# Designing a minibinder against FliW

A phenylalanine in a β-strand, with a proline just before it and a tyrosine two places after, marks the site studied here on FliW, a flagellar assembly protein from Cohnella. The binder was a 74-residue miniprotein. All structures and outcomes below are model predictions, and none was tested in an experiment.

Target sequence, possibly one domain of the protein: MIIQSSVLGEVEIEAEKAVKFTQGMPGFEDTTSFVLLQPDPSLPFTYMQSLDQAEVVFLLADPFVFSPEYDLRLSEDTVEELQIKGEQDVQVWSVVTLRESIETATMNLLAPVVINVREKLGRQVVLTSSNYSTRQLLSPAASREETKSTGDGA

Starting binder: MKLYFKDGKIIIVLPDLSKEDIEKVERVAEERAEELEKNGKMPLGMMTIELSNGEEVTFLLFRKKDGILILPIR

Predicted starting complex, target first:
Amino acid sequence: MIIQSSVLGEVEIEAEKAVKFTQGMPGFEDTTSFVLLQPDPSLPFTYMQSLDQAEVVFLLADPFVFSPEYDLRLSEDTVEELQIKGEQDVQVWSVVTLRESIETATMNLLAPVVINVREKLGRQVVLTSSNYSTRQLLSPAASREETKSTGDGA
Amino acid sequence: MKLYFKDGKIIIVLPDLSKEDIEKVERVAEERAEELEKNGKMPLGMMTIELSNGEEVTFLLFRKKDGILILPIR
Repeated sequence: MIIQSSVLGEVEIEAEKAVKFTQGMPGFEDTTSFVLLQPDPSLPFTYMQSLDQAEVVFLLADPFVFSPEYDLRLSEDTVEELQIKGEQDVQVWSVVTLRESIETATMNLLAPVVINVREKLGRQVVLTSSNYSTRQLLSPAASREETKSTGDGA
Repeated sequence: MKLYFKDGKIIIVLPDLSKEDIEKVERVAEERAEELEKNGKMPLGMMTIELSNGEEVTFLLFRKKDGILILPIR
């Protein structure tokens, strides 16, 4: 099938690759069907494009690449909701926010996007028991800046 | 979505841009990548380019073994 992306233009996809977001994405509840578009699988990024709204696209980053100590445990409710039966079912992504430069770009480690790639189900999950940031900087130099901000009590 | 590969140096994921705009993106991407490398800021950078129709597109730039990957983001 052919879909439209405000970022990538016209994209041909297999309908079987569509991922249903069981609760949608916050602020975008009008669209619940997405596809992951990874132009280069060696990079720790993918697009998540709405099938229905060309202007709705998320840039996602692999949080384990940018924060190797990132530790995610899914609740039993989430495992059941997404029909997860093993680790091979699961992809974890963080929503990236770009501002004026790459040095200020952040990823949301507090609320990862969790996808069962076998069942094609996804959800953004809030890790309520963690101290992870919604604005974790991508750049290694920015990681030192984030530590200073935490120390300042900002 | 289109991937563009030139001499193994630049991999571009583009919307359907004109040939003129693709050439501009390539030239600006190489210049930006050299600037970022001199300042020690690769493997990851960003650039914004004004297209021939007056619209702006922002790209991420990634250093790869064989070149530079350019991804549009808005």

Each step edited the baseline, meaning the best design up to then, and was compared with it. The starting binder could not be placed on FliW with confidence, so its contacts were unknown.

Step 1. Changing Met46 to Glu, in the binder's third strand, was predicted to be harmful. Neither version had a reliable position on FliW, so no contact explained the result. The edit put a negative charge in place of a flexible, nonpolar side chain, which can be costly if the position is buried. Met46 was kept.

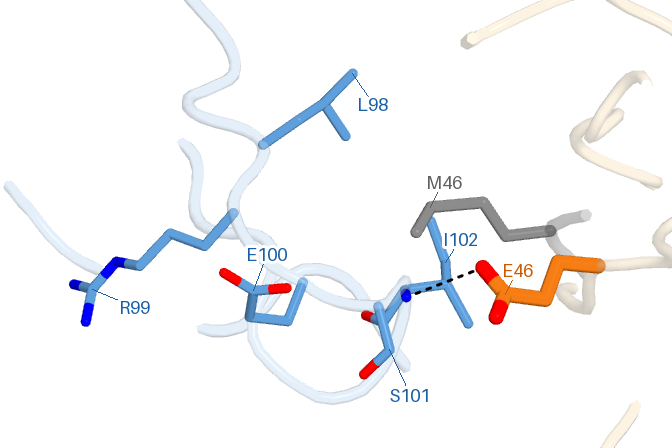
Met46 to Glu near target Leu98, Ser101 and Ile102, with the old side chain in gray, the new one in orange and target residues in blue. Dashes in these pictures mark polar contacts in a single prediction; the text goes by what most predictions agree on, which may be fewer bonds.

Step 2. Leu71 to Met and Pro72 to Arg, neighbors in the binder's fifth strand, were together predicted to be harmless. The first kept a nonpolar side chain, while the second exchanged a rigid ring for a long, positively charged one. Placement remained uncertain, and with no gain the baseline stood.

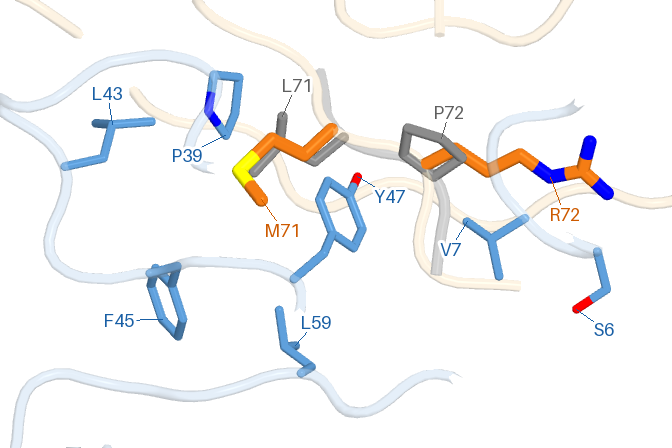
Leu71 to Met and Pro72 to Arg, with target Val7, Pro39, Phe45 and Tyr47.

Step 3. Four binder edits, Leu3 to Phe, Asp7 to Ile, Leu44 to Ile and Gly45 to Asp, made no appreciable difference in the calculation. They enlarged a first-strand side chain, removed a loop charge, and added β-branching and a charge to the third strand. No dependable interface emerged, and none was retained.

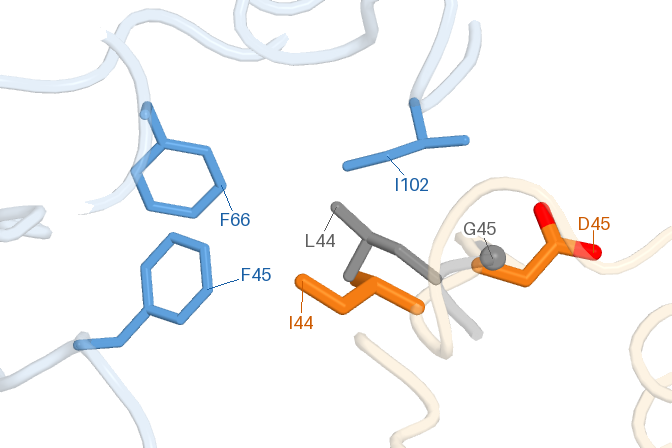
Leu44 to Ile and Gly45 to Asp, with target Phe45, Phe66 and Ile102.

Step 4. Arg74 to Ser, at the binder's C-terminus, was predicted to be harmless. A long, basic side chain was apparently dispensable in this background, although the binding geometry was unresolved with either residue. The baseline kept Arg74.

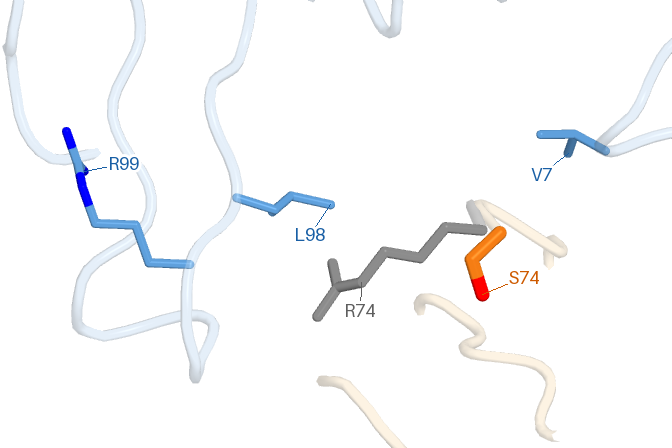
Arg74 to Ser, with target Val7, Leu98 and Arg99.

Step 5. The pairing of Leu69 to Lys, in the binder's fifth strand, with Ile73 to Lys, in its tail, was disfavored by the calculation. Both edits replaced branched hydrocarbon with positive charge. Loss of nonpolar surface was a plausible cause, but there were no trustworthy contacts to confirm it or to divide the blame. Both were dropped.

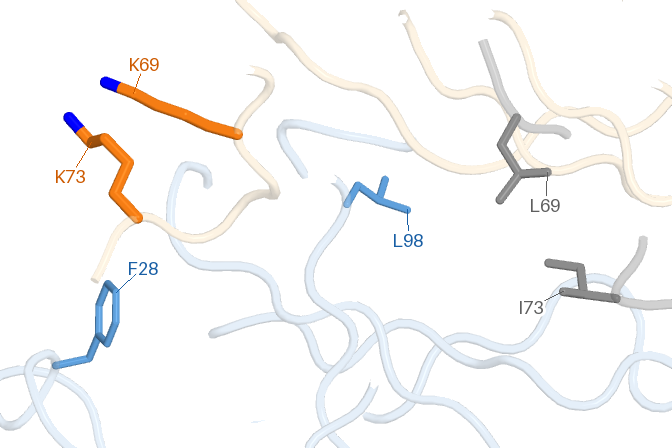
Ile73 to Lys and Leu69 to Lys, with target Phe28 and Leu98 and the old binder superimposed on the new pose.

Step 6. On its own, the binder edit Ile73 to Asp was predicted to be harmful and was rejected. The complex was still poorly defined. Charges of both signs had now fared badly here, lysine only as part of a pair, which suggested that the position was better left nonpolar.

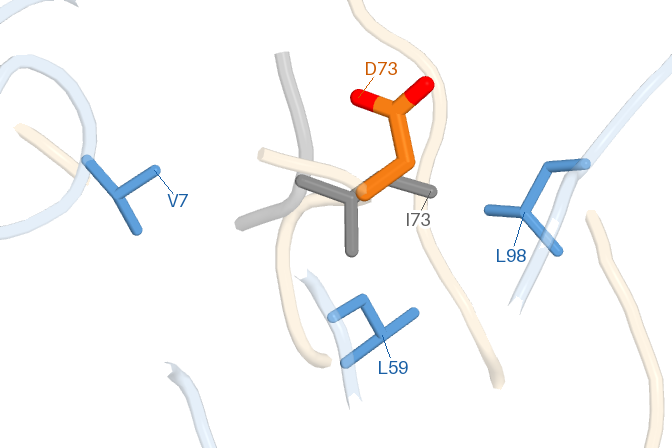
Ile73 to Asp, with target Val7, Leu59 and Leu98.

Step 7. Met1 to Glu, Leu44 to Gln, Leu69 to Lys and Arg74 to Ala were disfavored as a set and discarded. Three of these edits made nonpolar binder positions polar or charged, and the fourth shortened the last side chain. With no credible placement before or after, the loss could not be traced to any one of them.

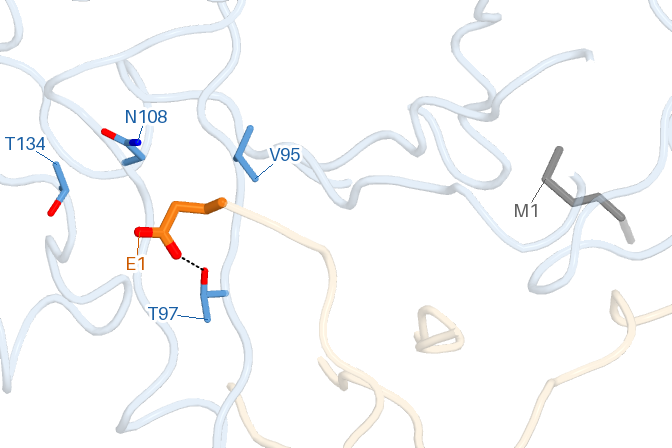
Met1 to Glu, with target Val95, Thr97, Asn108 and Thr134 and the old binder overlaid on the new pose.

Step 8. The calculation disfavored Leu71 to Tyr in the binder's fifth strand. Tyrosine brings a broad, rigid ring and a hydroxyl that needs a partner if buried. Either could have been a liability, but the model offered no firm contacts to check. Leu71 stayed.

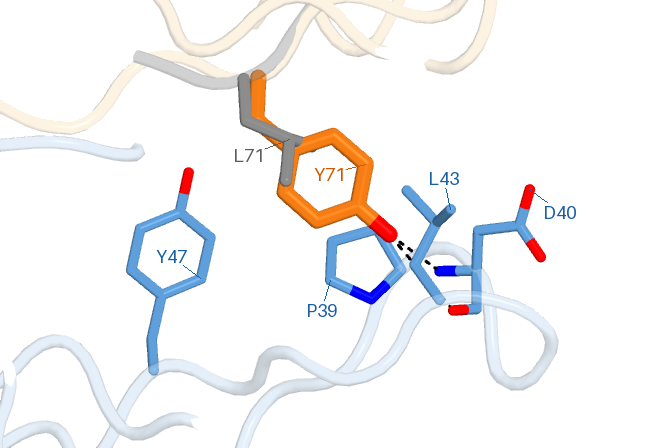
Leu71 to Tyr, with target Pro39, Asp40, Leu43 and Tyr47.

Step 9. Pro72 to Ala was predicted to be harmful, and the binder kept its proline. Alanine allows more backbone freedom and offers less nonpolar surface. Either change might have mattered, but the position of the binder was again too uncertain to tell.

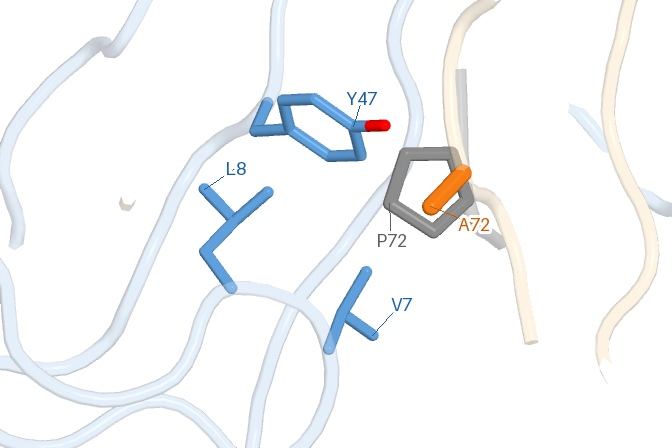
Pro72 to Ala, with target Val7, Leu8 and Tyr47.

Step 10. Leu60 to Ala, in the binder's fourth strand, together with Leu71 to Ile in the fifth, was disfavored and set aside. One edit removed most of a side chain, and the other moved a branch closer to the backbone. A poorer fit was possible even though both stayed nonpolar, but no reliable interface showed one.

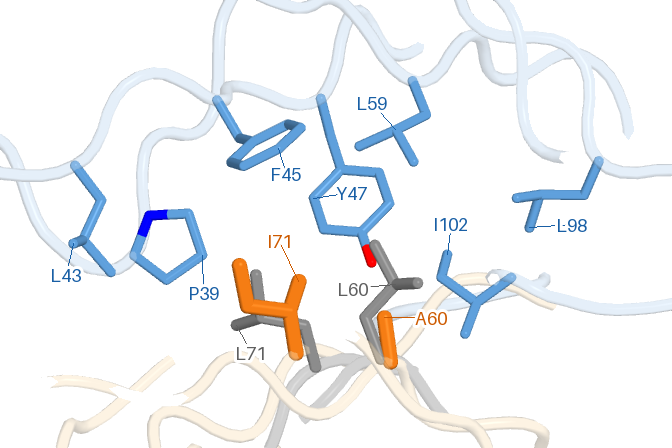
Leu71 to Ile and Leu60 to Ala, with target Pro39, Phe45, Tyr47 and Leu98.

Step 11. Combining Phe62 to Leu, in the binder's fourth strand, with Ile73 to Leu was predicted to be harmful. Neither edit added polarity, so size or shape was the likelier issue. Contacts remained unknown, the two effects could not be separated, and the baseline was unchanged.

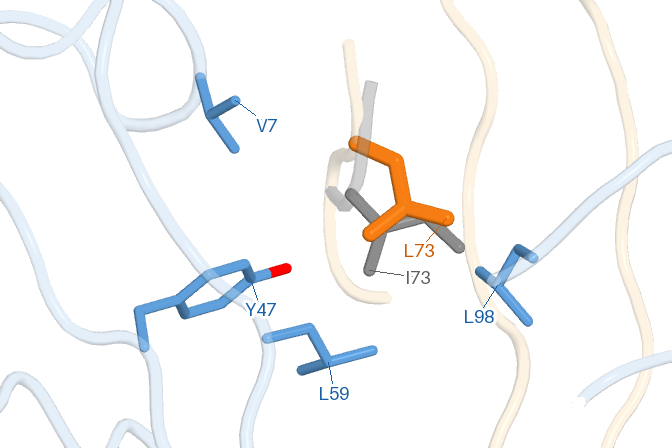
Ile73 to Leu, with target Val7, Tyr47, Leu59 and Leu98.

Step 12. Met46 to Phe with Leu71 to Met came out about neutral in the calculation. These edits stiffened and enlarged one nonpolar binder side chain and made another more flexible. The binder still had no settled position on FliW, and the pair was not adopted.

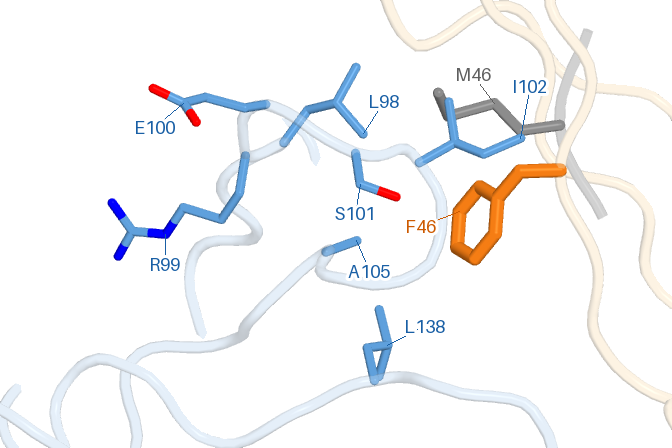
Met46 to Phe, with target Leu98, Ile102, Ala105 and Leu138.

Step 13. Leu71 to Met, made alone, was predicted to be helpful and became the baseline. The binder now had a confident placement, with its Met71 resting against the target's Pro39, Phe45 and Tyr47. A slender, unbranched side chain can bend to fit among such rings, which may explain why methionine did better than leucine or tyrosine, or than isoleucine in its paired test. The same edit had brought no gain in steps 2 and 12, so Arg72 and Phe46 probably cancelled its benefit there.

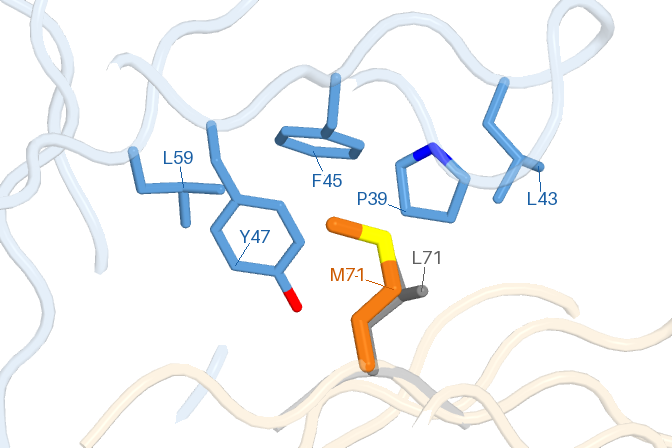
Leu71 to Met, with target Pro39, Leu43, Phe45, Tyr47 and Leu59.

Step 14. The calculation strongly disfavored Pro72 to Gln. In the baseline, the binder's Pro72 lay against the target's Val7 and made a backbone hydrogen bond to the target's Tyr47. With glutamine, the binder could no longer be positioned reliably. The ring probably supplied a nonpolar contact while holding the backbone ready for that bond, a reading consistent with the alanine and arginine variants. Pro72 was kept.

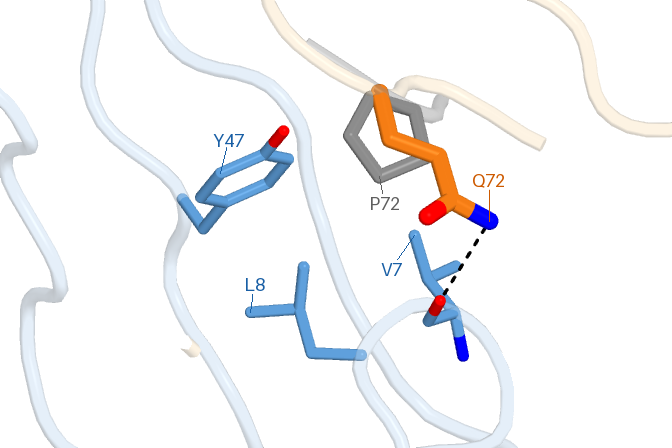
Pro72 to Gln, with target Val7, Leu8 and Tyr47.

Step 15. Pro15 to Tyr, Leu44 to Ile, Gly45 to Asp and Lys64 to Tyr were together predicted to be very helpful, and all four entered the baseline. In a binder loop, Tyr15 kept the proline's contact with target Leu8. Binder Ile44 still met target Phe45 and Ile102 and now also reached Leu138, while binder Asp45, like the glycine, only grazed target Ile102. In the binder's fourth strand, Lys64 had formed a salt bridge with target Asp40 and a hydrogen bond to target Ser42. Tyr64 gave up both and leaned on target Leu43.

Elsewhere, binder Met1 gained contacts with target Leu37, Gln38 and Pro39, while binder Phe62 lost target Leu43 and binder Leu69 lost target Asp40. Broader nonpolar contact may have outweighed the lost polar bonds. No single edit could be credited, and Ile44 and Asp45 had been part of a neutral set in step 3.

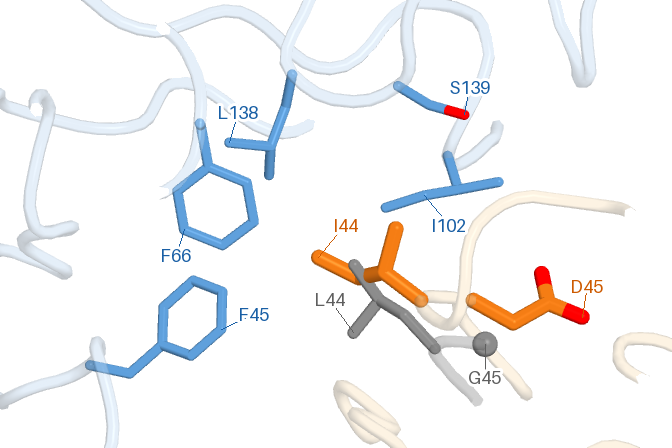
Leu44 to Ile and Gly45 to Asp, with target Phe45, Phe66, Ile102 and Leu138.

Step 16. Tyr4 to Phe and Phe5 to Glu, in the binder's first strand, were favored by the calculation and carried forward. Neither position touched FliW consistently before or after, so contacts did not account for the gain. Removing a hydroxyl and replacing a ring with a charge may instead have suited the binder's own fold or surface.

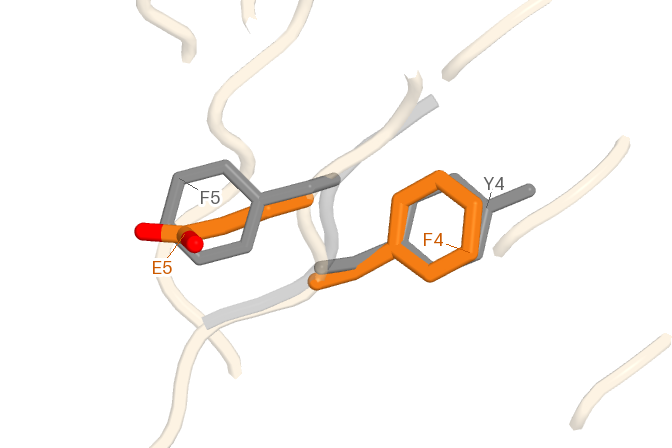
Tyr4 to Phe and Phe5 to Glu, with no target residue near enough to be drawn.

Step 17. Met1 to Pro, Leu3 to Phe, Glu26 to Met and Gly67 to Thr were jointly predicted to be very harmful and were dropped. The binder's Met1 had spread across target Leu8, Leu37, Gln38, Pro39 and Tyr47, whereas proline only brushed target Leu8 and Val11. Binder Phe3 kept the leucine's contact with target Pro39 and added Leu37 and Gln38. Met26, in the binder's first helix, stayed clear of FliW like the glutamate, and binder Thr67 made a faint new contact with target Leu43.

Binder Val13 also gained target Tyr47, and binder Leu69 gained target Phe45, but the additions did not compensate. Losing the reach of Met1 was a likely cause, though this step did not isolate it.

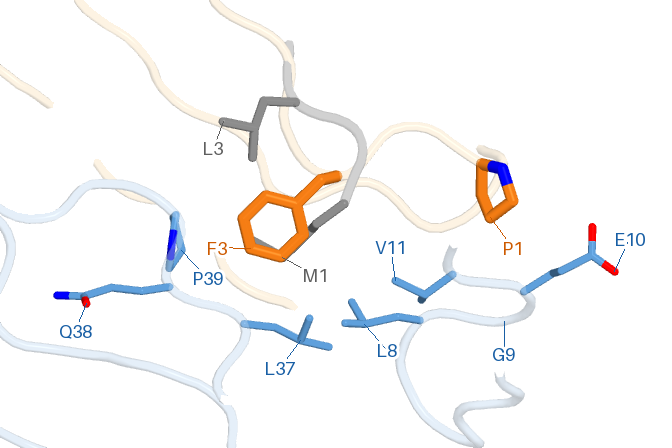
Met1 to Pro and Leu3 to Phe, with target Leu8, Val11, Leu37, Gln38 and Pro39 and the old binder superimposed on the new pose.

Step 18. Leu3 to Phe with Phe62 to Leu was strongly disfavored, leaving the baseline as it was. Binder position 3 touched target Pro39 either way. The binder's Phe62 had contacted target Pro44, Phe45 and Phe66, but the smaller leucine missed Phe66. Binder Tyr64 picked up target Pro44 and Val65, while binder Met1 lost target Tyr47. The missing ring may have mattered, as Leu62 was also in the harmful pair of step 11. Phe3 could equally have disturbed the nearby Met1.

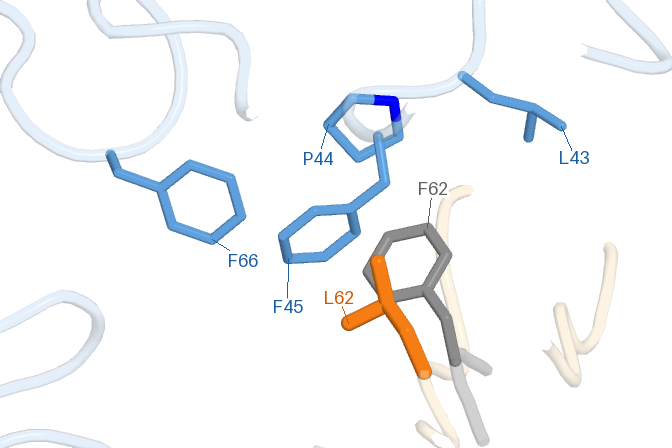
Phe62 to Leu, with target Leu43, Pro44, Phe45 and Phe66.

Step 19. Met1 to Ser, at the binder's N-terminus, was predicted to be very harmful and was rejected. Serine kept none of the methionine's contacts with target Leu8, Leu37, Gln38, Pro39 and Tyr47. Binder Arg74 also lost target Val7, while binder Met42 gained target Phe66. This single edit suggested that the patch needed a long, nonpolar side chain, in keeping with the disfavored sets containing glutamate or proline here.

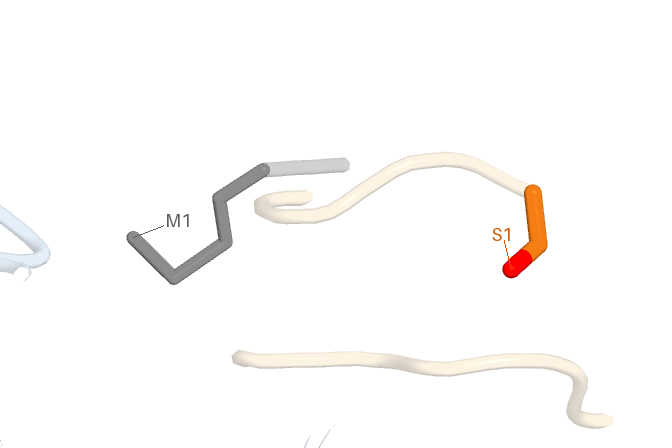
Met1 to Ser, with the old binder overlaid on the new pose and no target residue close enough to be drawn.

The best design was the baseline reached in step 16, which the calculation strongly favored over the start and placed confidently on FliW. It carried Tyr4 to Phe, Phe5 to Glu, Pro15 to Tyr, Leu44 to Ile, Gly45 to Asp, Lys64 to Tyr and Leu71 to Met.

Final binder: MKLFEKDGKIIIVLYDLSKEDIEKVERVAEERAEELEKNGKMPIDMMTIELSNGEEVTFLLFRYKDGILIMPIR

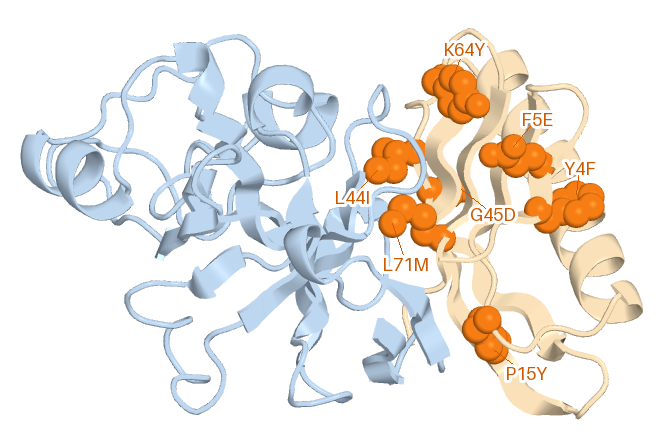
The final complex, with FliW in pale blue, the binder in pale orange and the side chains that differ from the start as orange spheres.

The predictions favored a largely nonpolar binder face centered on the target's Pro39, Phe45 and Tyr47. The clearest preferences were for flexible methionines at binder positions 1 and 71, both touching target Pro39 and Tyr47, and for proline at binder position 72, beside target Val7 and backbone-bonded to Tyr47. Binder Leu3, Val13 and Leu69 added cover on target Pro39. Binder Tyr15 met target Leu8, and binder Arg74 lay along target Val7 and hydrogen-bonded to its backbone.

Around that center, the favored design set aromatic rings at binder positions 62 and 64 against target Leu43, Pro44, Phe45 and Phe66. Its nonpolar Met42, Ile44, Met46, Leu60 and Ile73 together covered target Phe45, Leu98, Ser101, Ile102, Leu138 and Pro140. Most of these positions were never tested singly, so their individual importance was less certain.

The calculations argued against shortening binder Met1, replacing Pro72, putting tyrosine at position 71, or placing an acidic residue at 46 or 73. On evidence from combined edits only, they also discouraged lysine at binder position 69 and smaller side chains at 60 and 62. The salt bridge to target Asp40 appeared expendable, and the charges added in favored steps sat at binder positions 5 and 45, at or beyond the edge of the interface.